Shaping a nanobody against the toxin RelE

How does a binder grip a surface where oily side chains lie among charged and polar ones? Hydrophobic groups need a close fit, while polar groups need partners to replace the water they lose. That is the problem posed by this site, built mostly from helices and strands, on the addiction module toxin RelE.

Target sequence: MYEIIISEKLSKKLIKLRKKNILQFNAIFKKAEEIQIDPQRYKNLRYPLNNLKRVHIDSHFVLLYSVDEETKTIILEDFIHHDFAY

Starting nanobody (VHH): EVQLVESGGRLVRTGGSLRLSCAASGDTFLKAAIGWFRQAPGKEREVVAEIVIRYGLAWHADFVKGRFTISRDNAKNTVYLQMNSLKPEDTAVYYCAATTANTALDDAEHWGQGTQVTVSS

Here is the predicted structure of the unmutated complex.
């Protein structure tokens, strides 16, 4: 099973979400558990961000993550509004 | 059911350091959010720090940021509070508390007995 690491950038956002919107916080980690089972399920972004994958959390927000196959690690990179995810 | 046991509280001098431990029993540790609260005499209990165990996601209250660090040791089912640069106003009973990671820590139903920290001038 892949390990999950959370970037410093996303960690700061998650701390705020846990306080202000625990439902969205919970949705992110429910999706993270799904990703842990099948990390390659979602498509990569285009070059030059082709190491990142994007998955919808809800109709407005996406979770960005990467997979390090050498270490079997999923890196949760960022959580951003859908309109700004290129 | 989870049970929590705090330890490590004692008398220390201003500027000193202390590490508190919160040992959790049961097999639900990885699903927990565990936090430290403190209560000084005549004051309301206040949250000091919190950690979501599975991911090591940690938060510290502003009044202790840079001085206190919450951490976990999943092999020992234990959460720590490293307390540095202690001040007399840090004198309190420190409690650990647990909830599921899906629930706010303020709604915690599992509490330890508390450990006394006293900081002398």

Every structure and outcome here is computed, so each verdict comes from a prediction and none from an assay. Residues are numbered sequentially along each chain, without an antibody numbering scheme. Each mutant of the binder is made from, and compared with, the template, meaning the best design so far.

1. Q: Is predicted binding lower or higher after Asn102→Val? A: Lower. In the binder's CDR3 loop, Asn102 rests against target Asn26 and hydrogen-bonds to it through the backbone. Valine still touches Asn26 and reaches target Phe29, but the hydrogen bond disappears. Its branching close to the main chain may disturb the geometry that bond needs.

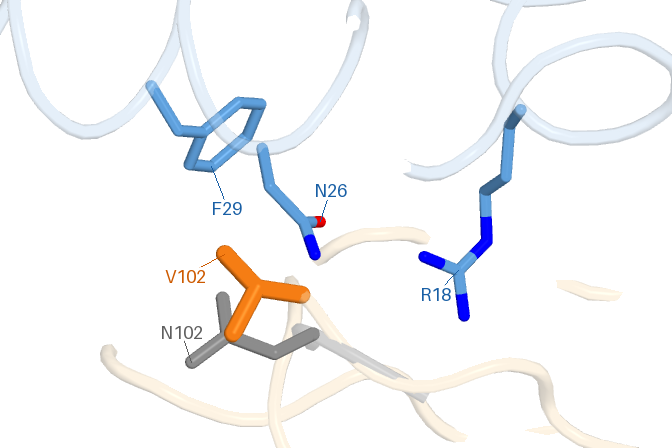
Asn102→Val beside target Arg18, Asn26 and Phe29, with the old side chain gray, the new one orange and target residues blue. The close-ups each come from a single predicted structure, whose polar contacts are dashed; the text follows the consensus of the predictions, so the two can differ.

2. Q: What does Tyr55→Thr do to predicted affinity? A: It lowers it sharply. Tyr55, in CDR2, lies on a hydrophobic patch formed by the target's strand residues Ile4 and Ile6 and its helical Phe29. With threonine, no reliable complex is predicted. The short side chain probably cannot span the patch.

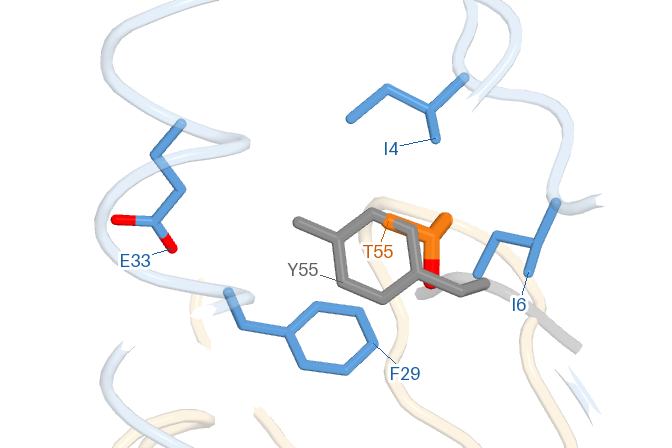
Tyr55→Thr with target Ile4, Ile6, Phe29 and Glu33.

3. Q: Is modelled binding preserved in the Glu50→Pro mutant? A: No, it is greatly reduced. Glu50 of CDR2 lies against target Arg18 and forms a salt bridge with it, whereas the mutant cannot be placed with confidence. Proline removes the charge and constrains the backbone, and either change could be responsible.

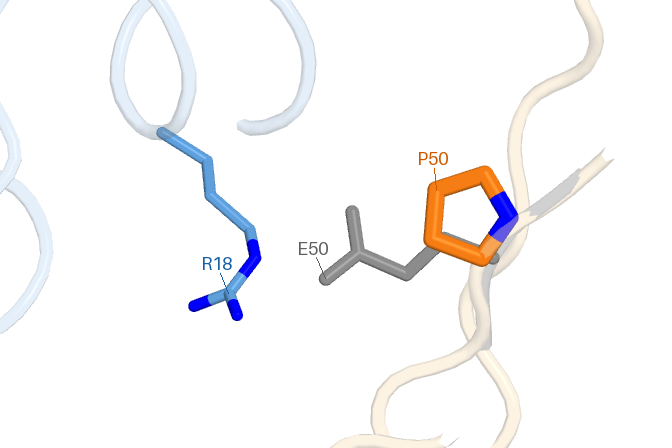
Glu50→Pro overlaid on the template's pose, beside target Arg18.

4. Q: Is Tyr55→Asp/Leu105→Ile harmful or helpful? A: Very harmful, by prediction, and the binding arrangement becomes uncertain. Tyr55 covers the hydrophobic patch, while Leu105 in CDR3 only grazes target Arg18. A carboxylate on an oily surface is a plausible culprit, but the pair does not separate the two effects.

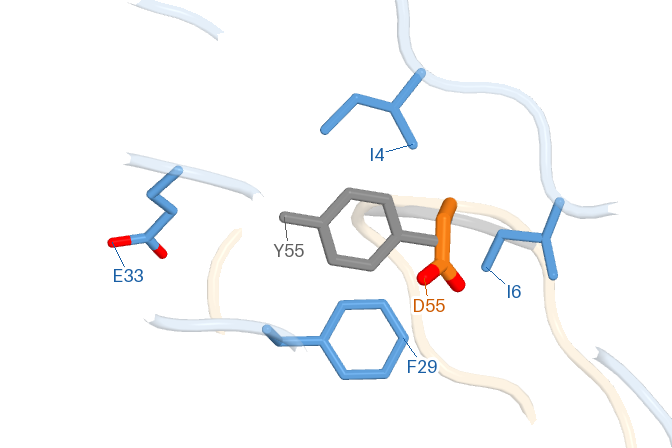
Tyr55→Asp overlaid on the template's pose, near target Ile4, Ile6 and Phe29.

5. Q: Does Tyr55→Asn/Leu57→His make the binder stickier? A: No, it is predicted to be far less sticky. Leu57 in CDR2 nestles among the target's helical Ser11, Leu14, Ile15 and Phe25, next to the patch under Tyr55. With both positions more polar, no convincing complex emerges. Lost hydrophobic contact is a likely cause, though the blame cannot be divided here.

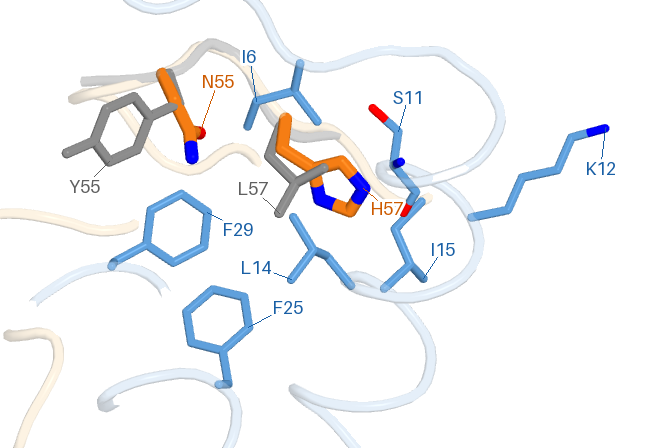
Tyr55→Asn/Leu57→His overlaid on the template's pose, near target Ile6, Leu14, Ile15, Phe25 and Phe29.

6. Q: Is computed binding lower or higher after Leu57→Ser? A: Much lower. This mutation tests position 57 alone, and it is enough to leave the docking unresolved. Small, polar serine presumably cannot fill the space that leucine occupies against target Leu14, Ile15 and Phe25.

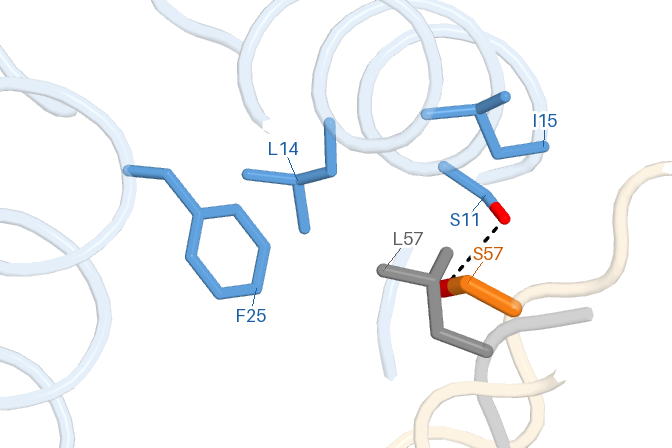
Leu57→Ser with target Ser11, Leu14, Ile15 and Phe25.

7. Q: What does Ala33→Asn do to expected affinity? A: It lowers it greatly. Ala33 in CDR1 hardly reaches target Arg18, yet the mutant has no dependable bound structure. So slight a contact does not explain the loss, although there may be little room for a larger side chain.

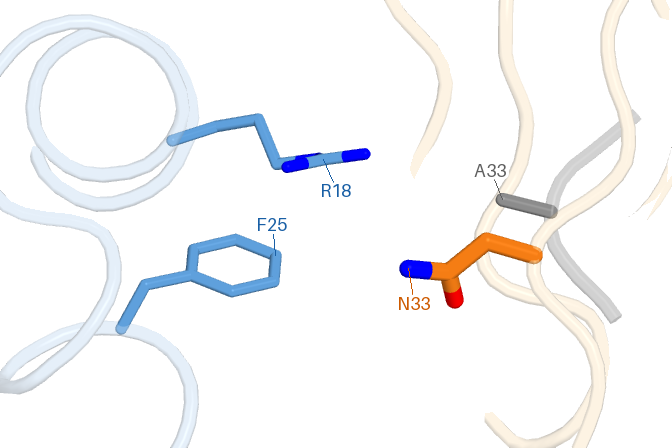
Ala33→Asn with target Arg18 and Phe25.

8. Q: Is predicted binding preserved with Tyr55→Asn alone? A: No, it falls steeply. Even with Leu57 intact, the binder finds no well-defined position. Asparagine's short amide seems a poor substitute for a ring lying across target Ile4, Ile6 and Phe29.

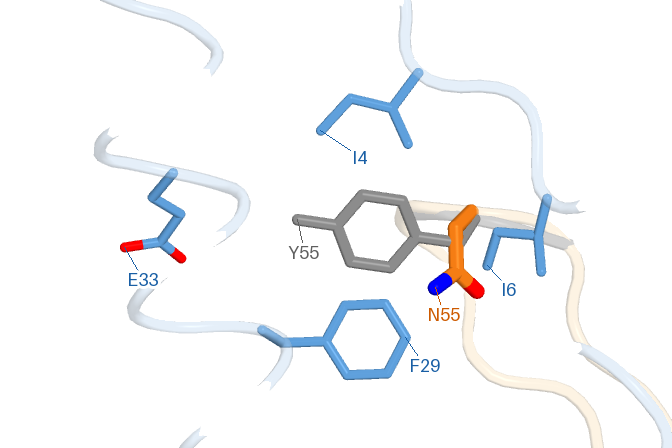
Tyr55→Asn overlaid on the template's pose, near target Ile4, Ile6 and Phe29.

9. Q: Is Tyr55→Gly harmful or helpful? A: Very harmful, the prediction says. Glycine offers the hydrophobic patch no side chain, and the complex is again uncertain. This suggests that avoiding a polar group is not enough, and that the patch needs covering.

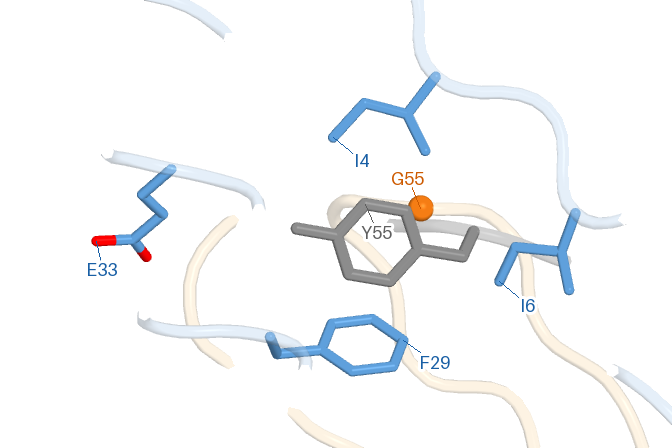
Tyr55→Gly with target Ile4, Ile6, Phe29 and Glu33.

10. Q: Does Ala33→Glu/Leu105→Asp make the binder stickier? A: No, far less sticky as modelled. Both original residues just brush target Arg18. Acids near an arginine might look attractive, but no trustworthy complex results. They may crowd or repel the binder's Glu50, which already pairs with that arginine, although neither mutation is tested alone.

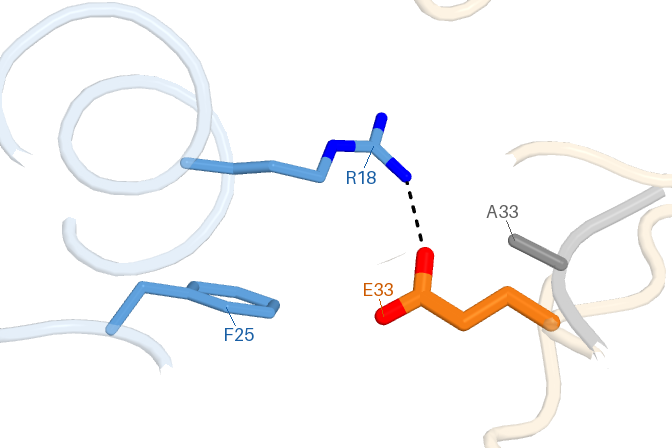
Ala33→Glu with target Arg18 and Phe25.

11. Q: Is predicted binding lower or higher after Asn102→Ser? A: Higher. Serine gives up asparagine's packing against target Asn26 but keeps the backbone hydrogen bond that valine loses. Elsewhere, binder Glu50 gains a salt bridge to target Lys19, so the benefit may come from a small resettling of the interface. Ser102 enters the template.

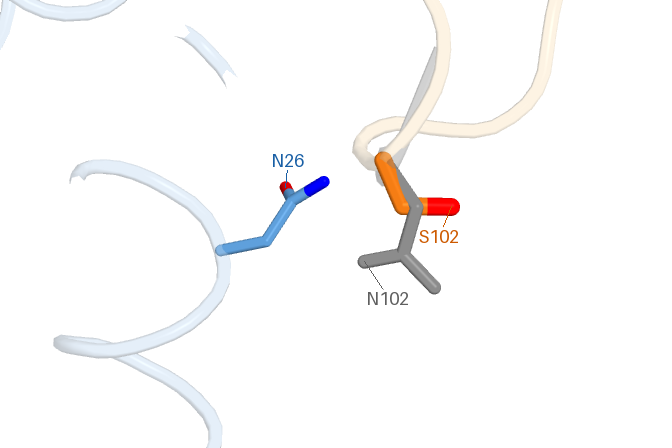
Asn102→Ser with target Asn26.

12. Q: What does Leu57→Tyr do to computed affinity? A: It lowers it drastically. In this template, Leu57 touches target Ser11, Leu14, Phe25 and Phe29, while the tyrosine mutant cannot be docked reliably. Since serine also fares badly, the site appears to need a particular size and shape, which a long, rigid ring may overfill.

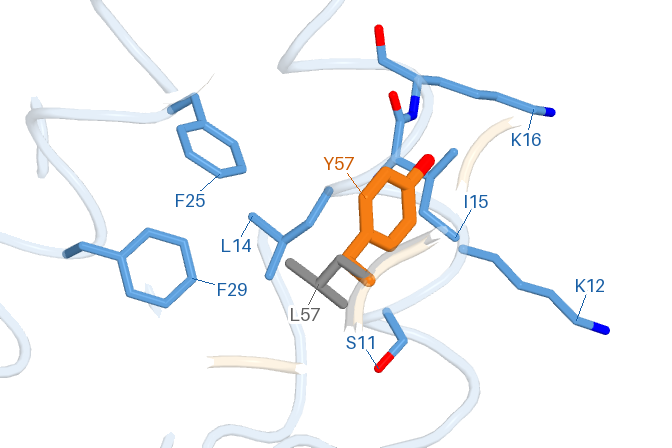
Leu57→Tyr overlaid on the template's pose, near target Ser11, Leu14, Ile15, Phe25 and Phe29.

13. Q: Is modelled binding preserved in the Thr103→Val mutant? A: Yes, essentially preserved. This CDR3 position hydrogen-bonds to target Arg18 through its backbone with either residue. The side chains have similar shapes, and the hydroxyl seems dispensable. The template keeps Thr103.

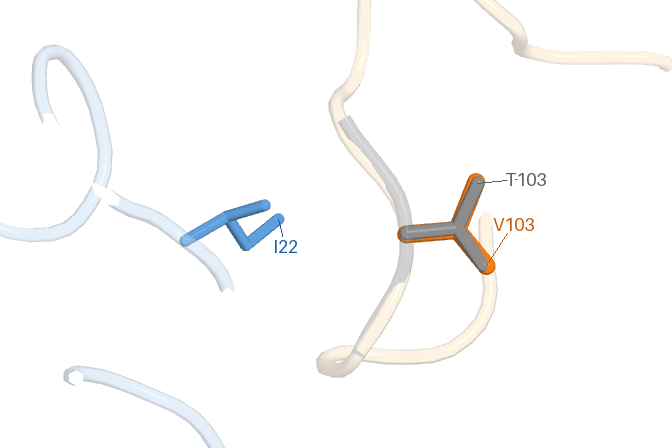
Thr103→Val with target Ile22.

14. Q: With Ser102 in place, is Tyr55→Thr harmful or helpful? A: Still very harmful in the prediction. Tyrosine's contacts with target Ile4, Ile6 and Phe29 give way to an unresolved complex. The gain from CDR3 evidently cannot make up for a short side chain here.

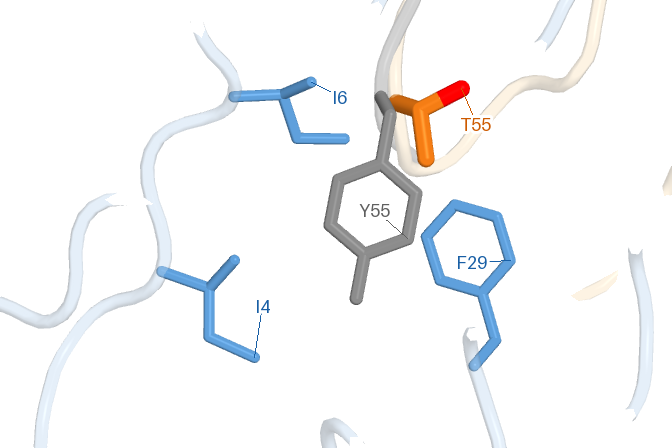
Tyr55→Thr overlaid on the template's pose, near target Ile4, Ile6 and Phe29.

15. Q: Does Tyr55→Leu make the binder stickier? A: Yes, it is predicted to be stickier. Leucine keeps the contacts with target Ile4, Ile6 and Phe29 and adds Phe25. Binder Val52 now meets both phenylalanines, and binder Arg54 meets Phe29, although the bridge from Glu50 to target Lys19 is lost. A compact hydrophobic side chain may let CDR2 sit closer. Leu55 joins the template.

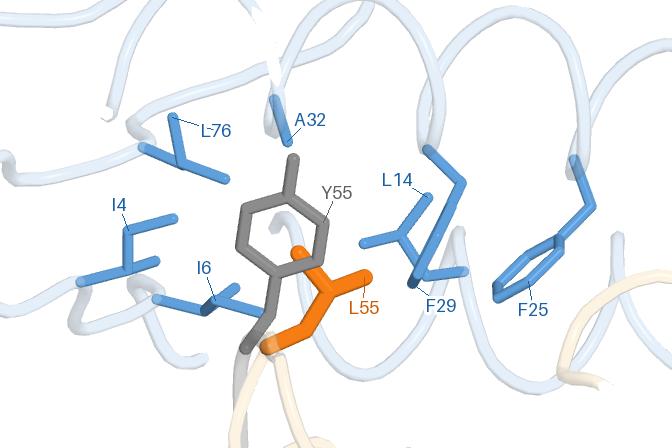
Tyr55→Leu, with the earlier binder overlaid on the mutant's pose, among target Ile4, Ile6, Phe25 and Phe29.

16. Q: Is expected binding lower or higher after Leu55→Phe? A: Much lower. Phenylalanine still touches target Ile4, Ile6 and Phe29 but trades Phe25 for Ala32, and binder Leu57 loses contact with target Ile6. Leucine thus outperforms both aromatic residues, perhaps because a flat ring seats less snugly. The modest contact changes only partly explain so large a drop.

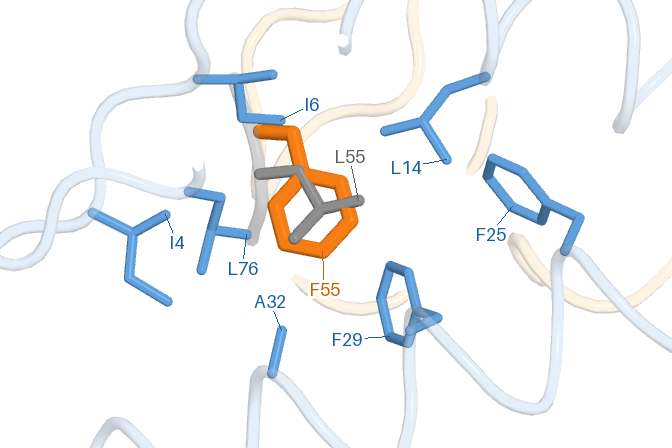
Leu55→Phe among target Ile4, Ile6, Phe25, Phe29 and Ala32.

17. Q: What does Ser102→Leu/Thr103→Val do to predicted affinity? A: It raises it. Both backbone hydrogen bonds survive, from position 102 to target Asn26 and from 103 to target Arg18. Leu102 adds packing against target Asn26, Phe29 and Lys30, and binder Leu30 picks up target Met1. Because Thr103→Val alone is neutral on an earlier template, leucine is the likelier contributor, though it is not tested separately. Branching farther from the backbone than valine, it may add contact without straining the bond. Both mutations enter the template.

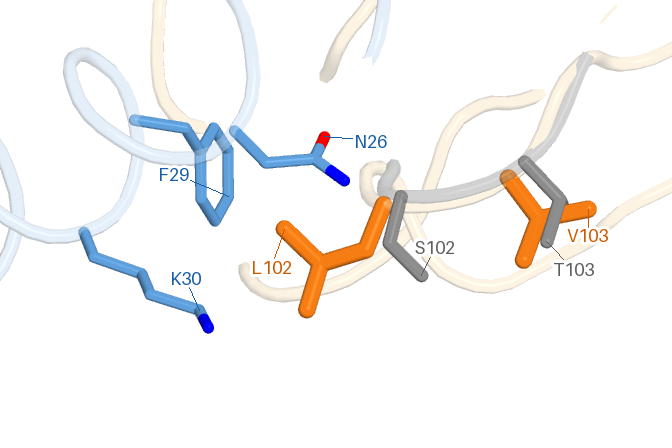
Ser102→Leu/Thr103→Val with target Asn26, Phe29 and Lys30.

18. Q: Is computed binding preserved in the Leu57→Gln mutant? A: No, it is much reduced. Leu57 here contacts target Ile6, Ser11, Leu14, Ile15 and Phe25. Glutamine hydrogen-bonds to the side chain and backbone of Ser11 but lets go of Ile15 and Phe25. Binder Arg72 gains a hydrogen bond to the backbone of target Ile4, while Leu55 loses target Ile4 and Ile6. The new polar bonds apparently do not repay the lost hydrophobic packing.

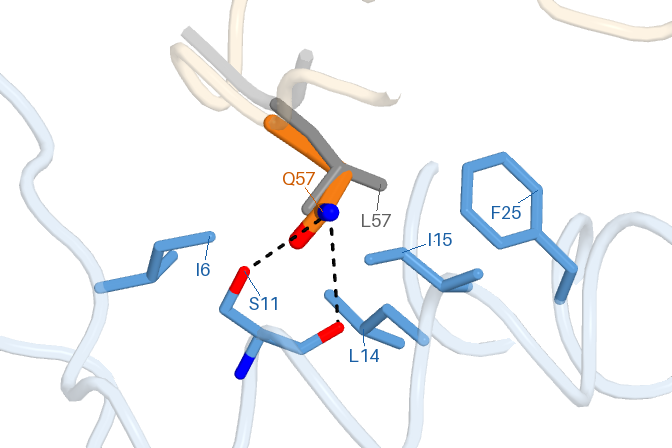
Leu57→Gln with target Ile6, Ser11, Leu14, Ile15 and Phe25.

19. Q: Is Arg54→Leu harmful or helpful? A: Neither, as far as the prediction can tell. Arg54 in CDR2 lies against target Phe29 and Glu33, with a salt bridge to Glu33 and a hydrogen bond to Gln36. Leucine gives up those polar bonds and adds contact with target Ile4 and Ala32. Binder Arg72 gains a salt bridge to target Glu3 and a hydrogen bond to the Ile4 backbone, but Leu30 leaves target Met1, and Leu55 leaves target Ile4 and Ile6. Gains and losses seem to cancel, and the template keeps Arg54.

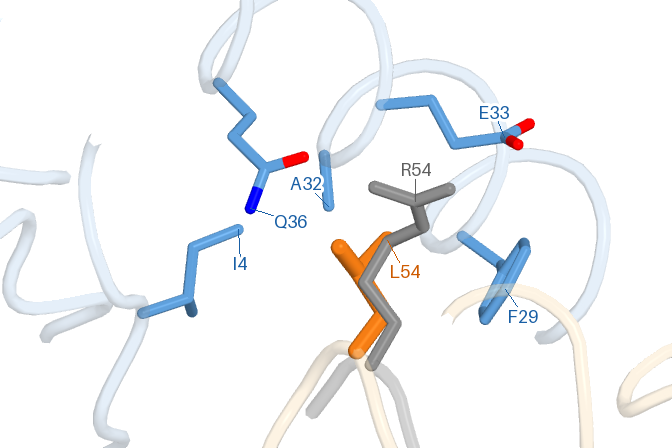
Arg54→Leu with target Ile4, Phe29, Ala32, Glu33 and Gln36.

The best design overall carries Tyr55→Leu/Asn102→Leu/Thr103→Val. It is predicted to bind far better than the starting nanobody, with a confidently modelled interface.

Final sequence: EVQLVESGGRLVRTGGSLRLSCAASGDTFLKAAIGWFRQAPGKEREVVAEIVIRLGLAWHADFVKGRFTISRDNAKNTVYLQMNSLKPEDTAVYYCAATTALVALDDAEHWGQGTQVTVSS

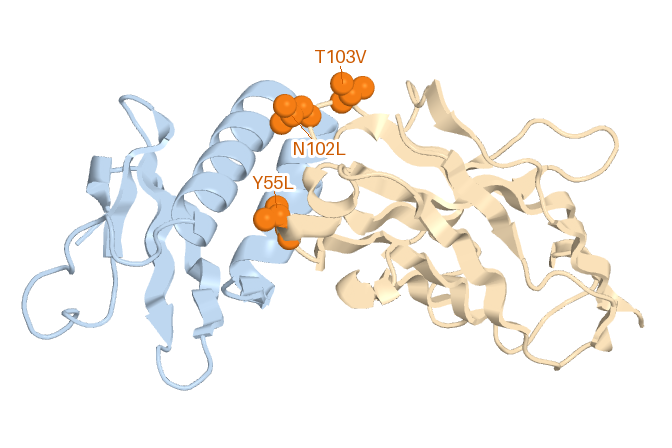
The whole final complex, with the target pale blue, the binder pale orange and the side chains that differ from the start as orange spheres.

What, then, does this target want from a binder? The predictions favor a closely fitted hydrophobic center in CDR2, with Leu55 on target Ile4, Ile6, Phe25 and Phe29, and Leu57 reaching across to target Leu14 and Ile15. Leucine is the best residue tried at both positions. Small or polar replacements do poorly, and even aromatic rings fall short.

Around that center, the predictions favor keeping the acidic Glu50 paired with target Arg18, and a small alanine nearby at binder position 33. In CDR3, position 102 does best when it keeps its backbone hydrogen bond to target Asn26, apparently better still with leucine's added packing. Binder position 103 accepts threonine or valine, and position 54 accepts arginine or leucine. The predictions argue against proline at 50, against adding acids at 33 and 105 together, and against trading the central hydrophobic fit for extra hydrogen bonds.